# Side-chain changes in a minibinder for a W2 domain-containing protein

Target, a W2 domain-containing protein from Mucorineae: MESNAVQQKTVIAPAKSAQTELIITELKKFFTNNPATVAAKGKLMQDVKEVTKIEMRNDLSKKQLLYILLVCLLEDTDSLLPILKSRDHLFKTLVKTNADQILLLKAWETFVTQRKPIMVNKTAVALSHWYDCEMVEEEAFVQWYDTLQKASPLETKSAKFIEWLNASDEEDE

Starting design, a 70-residue minibinder: SSSSSSESSRERRRRKRRQMAEALRVVTGESSDYSSVDESSLSFARQLVEEDPDYVSFVFEMVAAEEAAQ

Predicted structure:
Amino acid sequence: MESNAVQQKTVIAPAKSAQTELIITELKKFFTNNPATVAAKGKLMQDVKEVTKIEMRNDLSKKQLLYILLVCLLEDTDSLLPILKSRDHLFKTLVKTNADQILLLKAWETFVTQRKPIMVNKTAVALSHWYDCEMVEEEAFVQWYDTLQKASPLETKSAKFIEWLNASDEEDE
Amino acid sequence: SSSSSSESSRERRRRKRRQMAEALRVVTGESSDYSSVDESSLSFARQLVEEDPDYVSFVFEMVAAEEAAQ
């Protein structure tokens, strides 16, 4: 008989975690009210303005912002590719340098290891999309992959993508 | 002259996309031409099919749309 489980108030989320949840809730509401049905120029600027406002108001690092965006867009759905494609223009504004590209991959890593573990099973699709849409360069994928814990689920799900990238150098065999 | 061939990282991505589409056709049984596809492409294509069959269909639609647009 477990009478103490409901009395544990110290397990209540820390203020930092509660603050992150408020930001996520605000951004989910924004994306719901501003669907990415068409890549109209004005709509793309609206996304960027709102995301930048929230970033500055909450003093978010780019790593935190990219993680929060993945949560806001992917947490509540089983869909991956249509959602990513619908907001590619927003991500392309935020992800420019090699360092940014690695931060995006680290945000995916945090999302699938700490927030929504079942999504790790769609890692190959996420990586393929970001390669195909020119958001992440081959060098960044390799640098990021080299940081993964060996034999972890994410490392395992990423390995064939990396092998496929490297194998493209075999011409005239 | 300092880079070996910068002509098209974009052309390389396009070529790799077409390689993947062909590997997916072989894996899904829409093609029997194994000689046009290397083992790493087949291995990765099998994983993509397992992860998201809807992604596979989307790739085929994208390639078909590209071919129709010429």
């Amino acid at each position: 008989m477990e009478s103490n489980a409901v009395q544990q108030k110290t397990v209540i989320a820390p203020a930092k975690s509660a603050q992150t949840e408020l930001i996520i809730t605000e951004l989910k509401k924004f994306f719901t009210n501003n669907p990415a049905t068409v890549a109209a120029k004005g709509k793309l600027m609206q996304d960027v303005k709102e995301v930048t406002k929230i970033e500055m108001r909450n003093d978010l690092s780019k790593k935190q912002l990219l993680y929060i965006l993945l949560v806001c867009l992917l947490e509540d759905t089983d869909s991956l590719l249509p959602i990513l494609k619908s907001r590619d223009h927003l991500f392309k504004t935020l992800v420019k340098t090699n360092a940014d590209q690695i931060l995006l991959l680290k945000a995916w890593e945090t999302f699938v290891t700490q927030r929504k573990p079942i999504m790790v099973n769609k890692t190959a699709v996420a990586l393929s999309h970001w390669y195909d849409c020119e958001m992440v360069e081959e060098e960044a994928f390799v640098q990021w992959y080299d940081t993964l814990q060996k034999a972890s689920p994410l490392e395992t799900k990423s390995a064939k993508f990396i092998e496929w990238l490297n194998a493209s150098d075999e011409e005239d065999e | 002259s300092s880079s070996s061939s910068s002509e098209s990282s974009r052309e390389r991505r396009r070529r790799k996309r077409r390689q993947m589409a062909e590997a997916l056709r072989v894996v899904t049984g829409e093609s029997s031409d194994y000689s046009s596809v290397d083992e790493s492409s087949l291995s990765f294509a099998r994983q993509l099919v397992e992860e998201d069959p809807d992604y596979v269909s989307f790739v085929f639609e994208m390639v078909a749309a590209e071919e129709a647009a010429q």

The target site has a hydrophobic surface that includes Leu81, Ala124, Val125, Tyr131, Phe161 and Trp164, bordered by acidic and basic residues. The binder's first helix faces Tyr131, Trp164 and nearby acids, its second runs past Lys160 and Ala124, and its third reaches Leu81. All structures and binding effects here are computed, and none is an experimental measurement.

## 1. p.Arg17His + p.Ser43Ala

In the starting design, binder Arg17 forms a salt bridge and a hydrogen bond with target Asp132, while binder Ser43 hydrogen-bonds to target Lys160.

Predicted binding is improved, and this variant becomes the working design. His17 packs and hydrogen-bonds against Asp132, Ala43 rests on Lys160, and binder Arg13 gains a salt bridge to target Glu134. Closer packing may contribute, though the two changes cannot be credited separately.

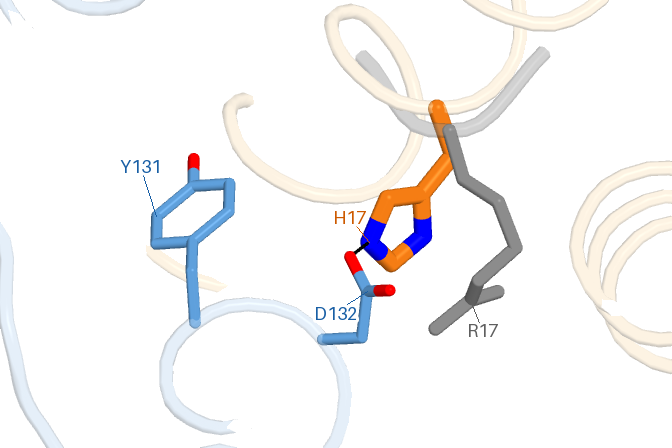
Binder p.Arg17His near target Tyr131 and Asp132, with the old side chain gray, the new one orange and target residues blue. Only one of the repeated predictions is pictured each time, with dashes for its possible hydrogen bonds; the text follows the consensus of the predictions, so the two can differ.

## 2. p.Arg13Lys + p.Asp52Asn

Binder Arg13 lies against target Tyr131 and Glu134, pairing with the latter's charge. Binder Asp52 touches target Val125.

Computed binding goes down, so neither change is kept. Asn52 still touches Val125, and Lys13 keeps the packing and bonds to the Tyr131 backbone but lacks the salt bridge. That loss, with reduced packing by binder Lys16, Gln47 and Leu48, may explain the decline.

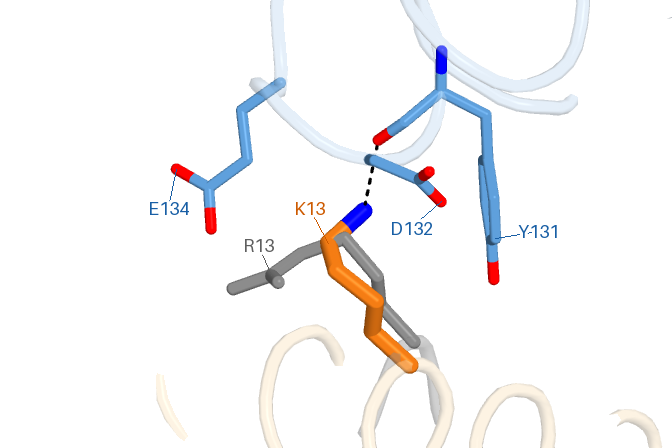
Binder p.Arg13Lys with target Tyr131, Asp132 and Glu134.

## 3. p.Met20Leu + p.Gln47Asn

Binder Met20 rests on target Trp164. Binder Gln47 contacts target Ala124 and hydrogen-bonds to the backbone of target Lys157.

The pair is predicted to diminish binding and is dropped. Leu20 still meets Trp164, but Asn47 trades both of glutamine's contacts for packing on target Lys160. The shorter amide probably cannot reach as far, and new polar contacts elsewhere do not appear to compensate.

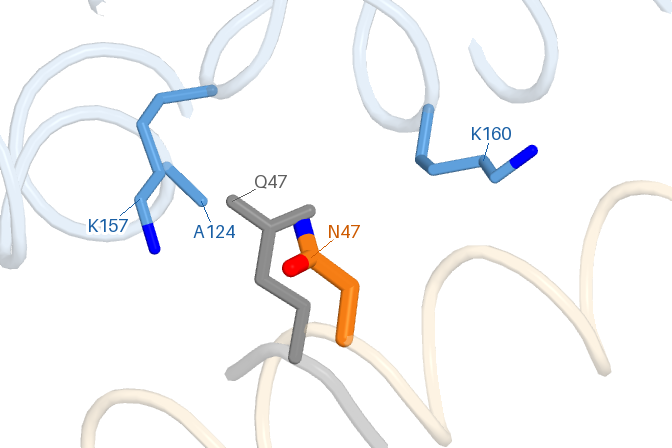
Binder p.Gln47Asn with target Ala124, Lys157 and Lys160.

## 4. p.Ser2Arg + p.Phe44His

Binder Ser2, in a loop, has no lasting target contact. Binder Phe44, in the second helix, sits among target Ala124, Lys160, Phe161 and Trp164.

The variant is computed to be favorable, and both changes enter the working design. His44 gives up Ala124, keeps the other neighbors and hydrogen-bonds to target Ser128. A ring that both packs and satisfies a hydroxyl plausibly suits this pocket. Arg2 makes no steady contact, although an indirect effect remains possible.

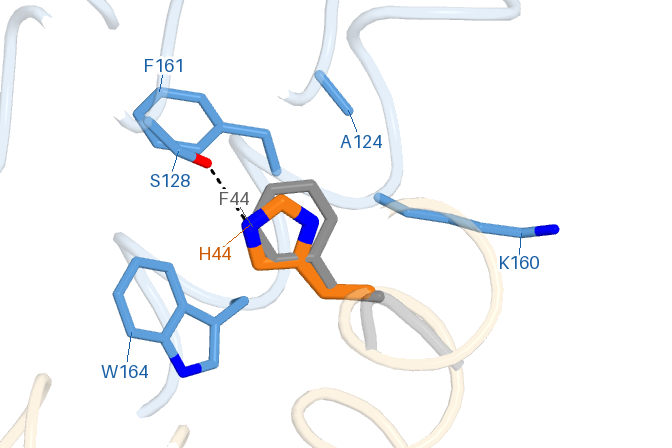
Binder p.Phe44His with target Ala124, Ser128, Lys160, Phe161 and Trp164.

## 5. p.Gln19Arg + p.Phe58Gln

Binder Gln19 hydrogen-bonds to target Asp169, and binder Phe58 lies on target Leu81 and Lys85.

Predicted binding is essentially unchanged, and the working design stands. Arg19 forms a salt bridge with Asp169, while Gln58 keeps both neighbors and adds a hydrogen bond to Lys85. These polar gains may merely offset the loss of a hydrophobic ring.

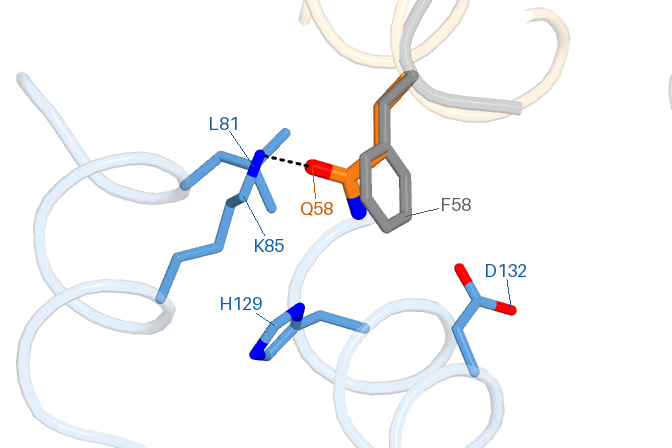
Binder p.Phe58Gln with target Leu81, Lys85, His129 and Asp132.

## 6. p.His44Phe + p.Met62Leu

Binder His44 bonds to target Ser128 from its aromatic pocket, and binder Met62 leans on target Asp132.

Predicted binding is reduced, so His44 and Met62 stay. Phe44 regains target Ala124 but cannot make the Ser128 bond, and Leu62 still touches Asp132. Alongside variant 4, this supports histidine at position 44, though neither comparison isolates it.

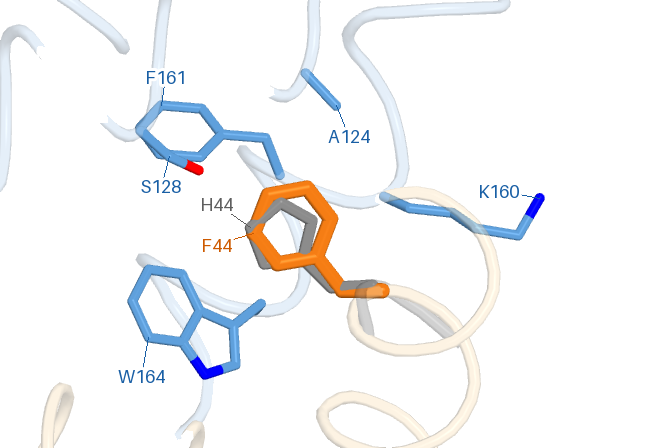
Binder p.His44Phe with target Ala124, Ser128, Lys160, Phe161 and Trp164.

## 7. p.Arg15Gln + p.Met20Leu

Binder Arg15 forms a salt bridge with target Asp169, while binder Met20 covers target Trp164.

Computed binding goes down sharply, and the variant is set aside. No reliable bound arrangement emerges, so new contacts cannot be assigned. Leu20 still reaches Trp164 in variant 3, suggesting that the missing charge or the combination adds to the cost.

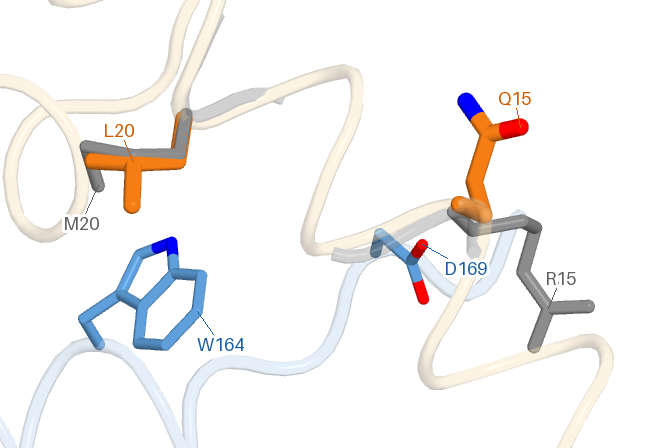
Binder p.Arg15Gln + p.Met20Leu, overlaid on the earlier design's pose, with target Trp164 and Asp169.

## 8. p.Arg18Leu + p.Ser41Thr

Binder Arg18 has no steady target partner, and binder Ser41 only grazes target Trp164.

These changes are predicted to diminish binding greatly and are not kept. Neither new residue holds a target contact. The binder shifts, separating its Asp52 from target Val125 and its Tyr55 from target Leu81. The contacts at the changed positions do not explain the movement.

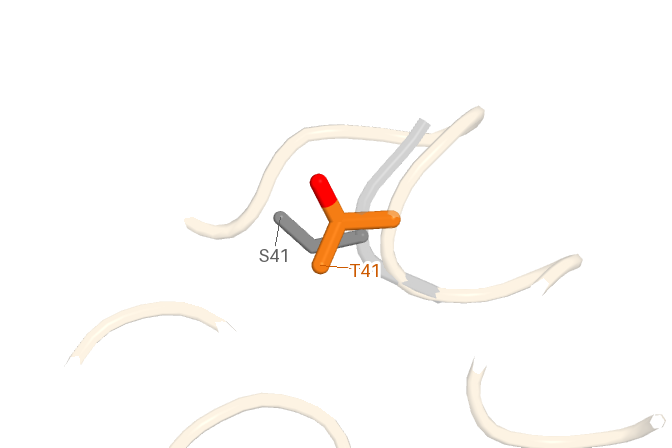
Binder p.Ser41Thr, with the old binder overlaid on the new pose and no target residue near enough to draw.

## 9. p.Arg12His + p.Ser40Ile

Binder Arg12 forms a salt bridge with target Glu138 and bonds to the backbone of target Leu165. Binder Ser40 brushes target Glu163, Trp164 and Ala167.

The pair is computed to be strongly unfavorable, leaving the working design in place. His12 touches only target Ser168, and Ile40 finds no steady partner. The binder moves, and its Arg10 loses the salt bridge to target Glu134. Histidine, shorter and mostly neutral, probably cannot replace arginine's anchoring.

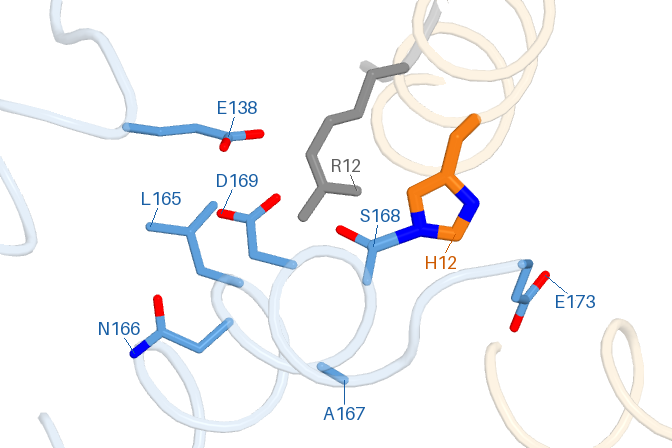
Binder p.Arg12His with target Glu138, Leu165, Asn166, Ala167, Ser168, Asp169 and Glu173.

## 10. p.Asp38Phe + p.Glu51Leu

Binder Asp38, in a loop, skims target Ala167. Binder Glu51 nestles against target Asn121 and Lys122 and hydrogen-bonds to the backbone of target Thr123, Ala124 and Val125.

Predicted binding is reduced, and both changes are dropped. Phe38 meets target Glu170, while Leu51 packs on Asn121 and Val125 without hydrogen bonds. A carboxylate suits exposed backbone amides near the start of a helix, so losing that match is a likely cost.

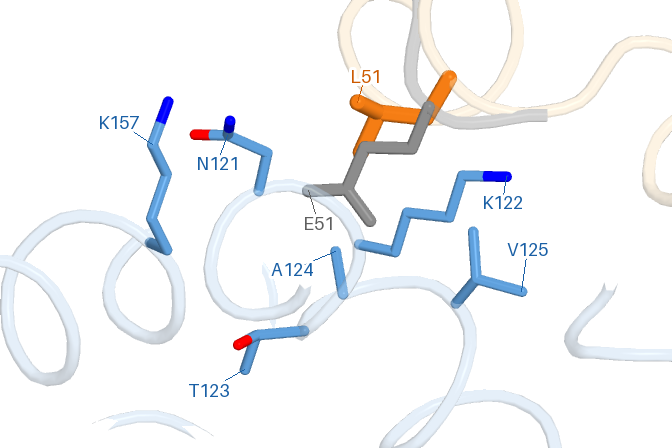
Binder p.Glu51Leu with target Asn121, Lys122, Thr123, Ala124, Val125 and Lys157.

## 11. p.Arg10Asn + p.Glu51Lys

Binder Arg10 pairs with target Glu134, and binder Glu51 holds the target backbone from Thr123 to Val125.

Computed binding falls steeply, and the working design is retained. The model cannot place this variant with confidence. Like leucine, lysine cannot accept those backbone hydrogen bonds, and it may also be repelled by target Lys122. Asn10 removes a charge pair too, so the cause could be shared.

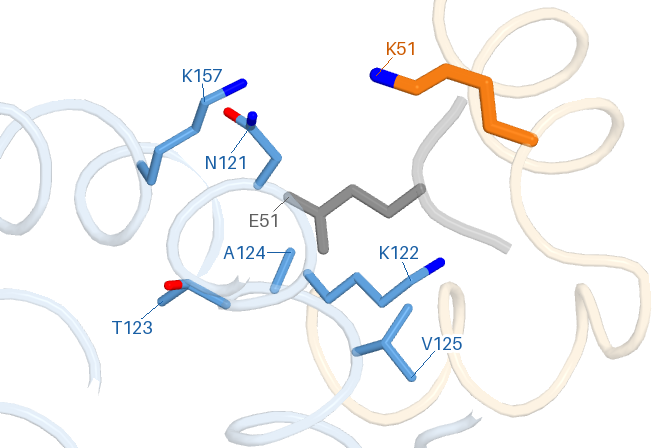
Binder p.Glu51Lys, overlaid on the earlier design's pose, with target Asn121, Lys122, Thr123, Ala124, Val125 and Lys157.

## 12. p.Lys16Asn + p.Leu48Tyr

Binder Lys16 stretches across target Tyr131, Trp164 and Leu165, bonding to the backbone of target Trp164 and Ala167. Binder Leu48 sits on target Ala124 and Val125.

Predicted binding is greatly reduced, so neither change is carried forward. The bound geometry is uncertain. Asparagine may be too short for lysine's double role, and tyrosine may crowd the small hydrophobic patch.

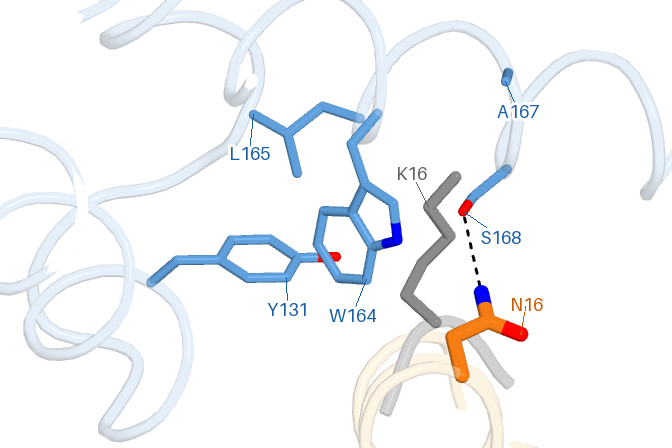
Binder p.Lys16Asn with target Tyr131, Trp164, Leu165, Ala167 and Ser168.

## 13. p.Arg15Ala + p.Met62Gln

Binder Arg15 pairs with target Asp169, and binder Met62 packs against target Asp132.

The variant is computed to be unfavorable and is not adopted. Ala15 has no steady contact, and Gln62 scarcely reaches Asp132. Both replacements of Arg15 accompany a predicted decline, consistent with a useful salt bridge, although poorer packing at position 62 may also matter.

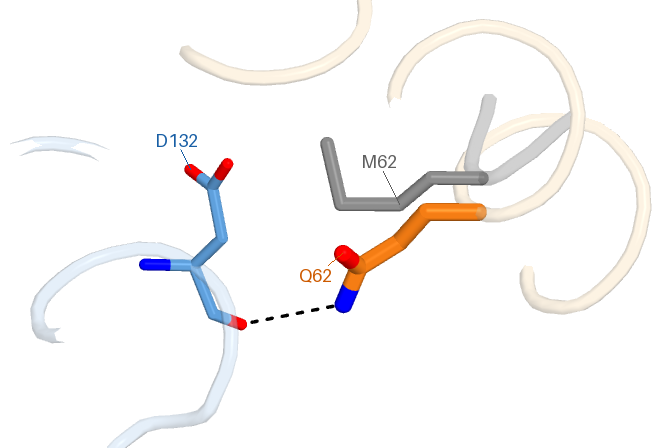
Binder p.Met62Gln with target Asp132.

## 14. p.Met20Leu + p.Ser40Glu

Binder Met20 lies on target Trp164, and binder Ser40 lightly touches target Glu163, Trp164 and Ala167.

Computed binding goes down a long way, and the working design stays. No dependable placement is found. Glu40 could be repelled by Glu163, or simply be too large, as isoleucine may be. Leu20 is a recurring suspect but is never tested alone.

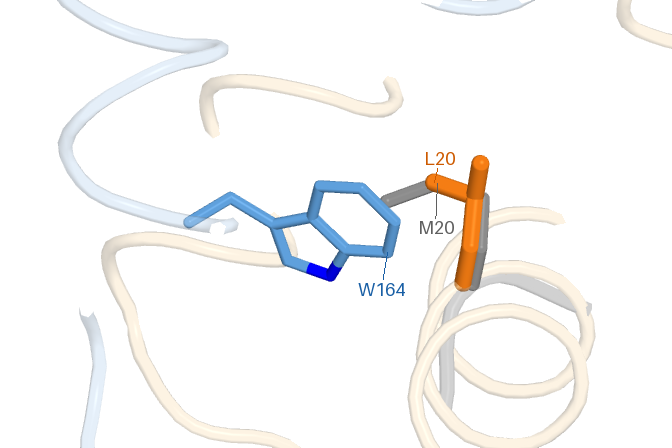
Binder p.Met20Leu, overlaid on the earlier design's pose, with target Trp164.

## 15. p.Arg10Leu + p.Met20Tyr

Binder Arg10 makes its salt bridge to target Glu134, while binder Met20 contacts target Trp164.

The pair is predicted to diminish binding severely and is discarded. Leu10 only grazes Glu134. Tyr20 keeps Trp164 and bonds to target Asp132, but binder His44 loses target Lys160 and binder Glu51 loses some hydrogen bonds. The missing charge pair and a bulky ring disturbing the second helix are both plausible causes.

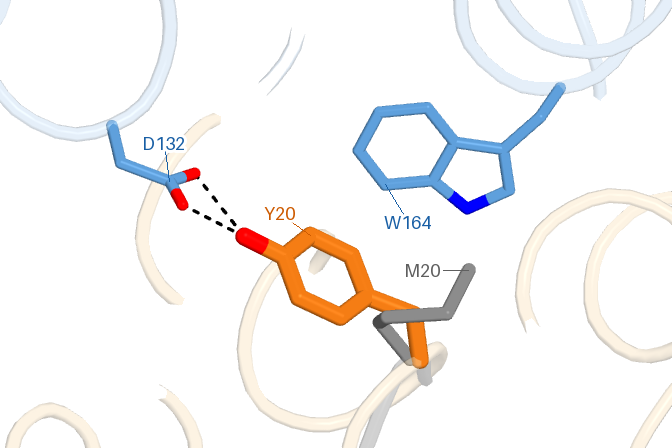
Binder p.Met20Tyr with target Asp132 and Trp164.

## The best design and what the target favors

The best design is variant 4, carrying p.Ser2Arg + p.Arg17His + p.Ser43Ala + p.Phe44His. Its predicted binding is greatly improved over the start, and its interface is modelled with confidence.

Final sequence: SRSSSSESSRERRRRKHRQMAEALRVVTGESSDYSSVDESSLAHARQLVEEDPDYVSFVFEMVAAEEAAQ

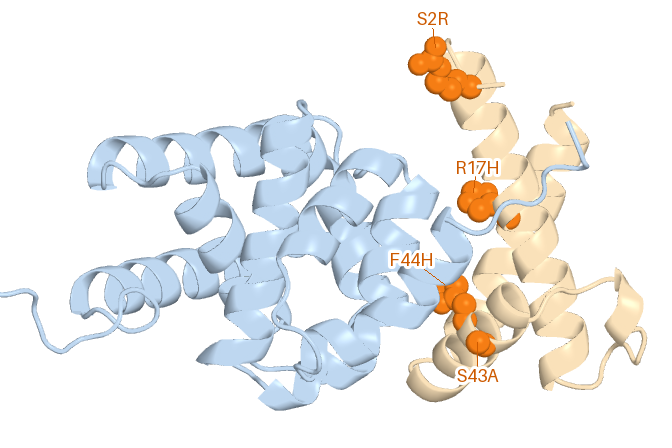
The final complex, with the target pale blue, the binder pale orange and side chains that differ from the start as orange spheres.

Because changes come in pairs, preferences at single positions are inferences. On the binder's first helix, the predictions favor long, positive side chains: Arg10 and Arg13 near target Glu134, Arg12 at target Glu138, Arg15 at target Asp169, and Lys16 across target Tyr131 and Trp164. Binder His17 suits target Asp132, and flexible binder Met20 suits Trp164.

On the second helix, they favor a small Ala43, a polar ring at 44 for target Ser128, Gln47 long enough to reach target Lys157, Leu48 on target Ala124 and Val125, and a carboxylate at 51 for the target backbone. Binder Tyr55 and Phe58 cover target Leu81, and binder Met62 rests on Asp132. Positions 19 and 58 tolerate arginine and glutamine together.

The predictions argue against removing the first helix's charge pairs, replacing Glu51 with a hydrophobic or basic residue, or adding bulk at binder positions 20, 40 and 48. They also call for caution at binder Arg18 and Ser41, which make little or no contact yet whose joint replacement shifts the modelled binder.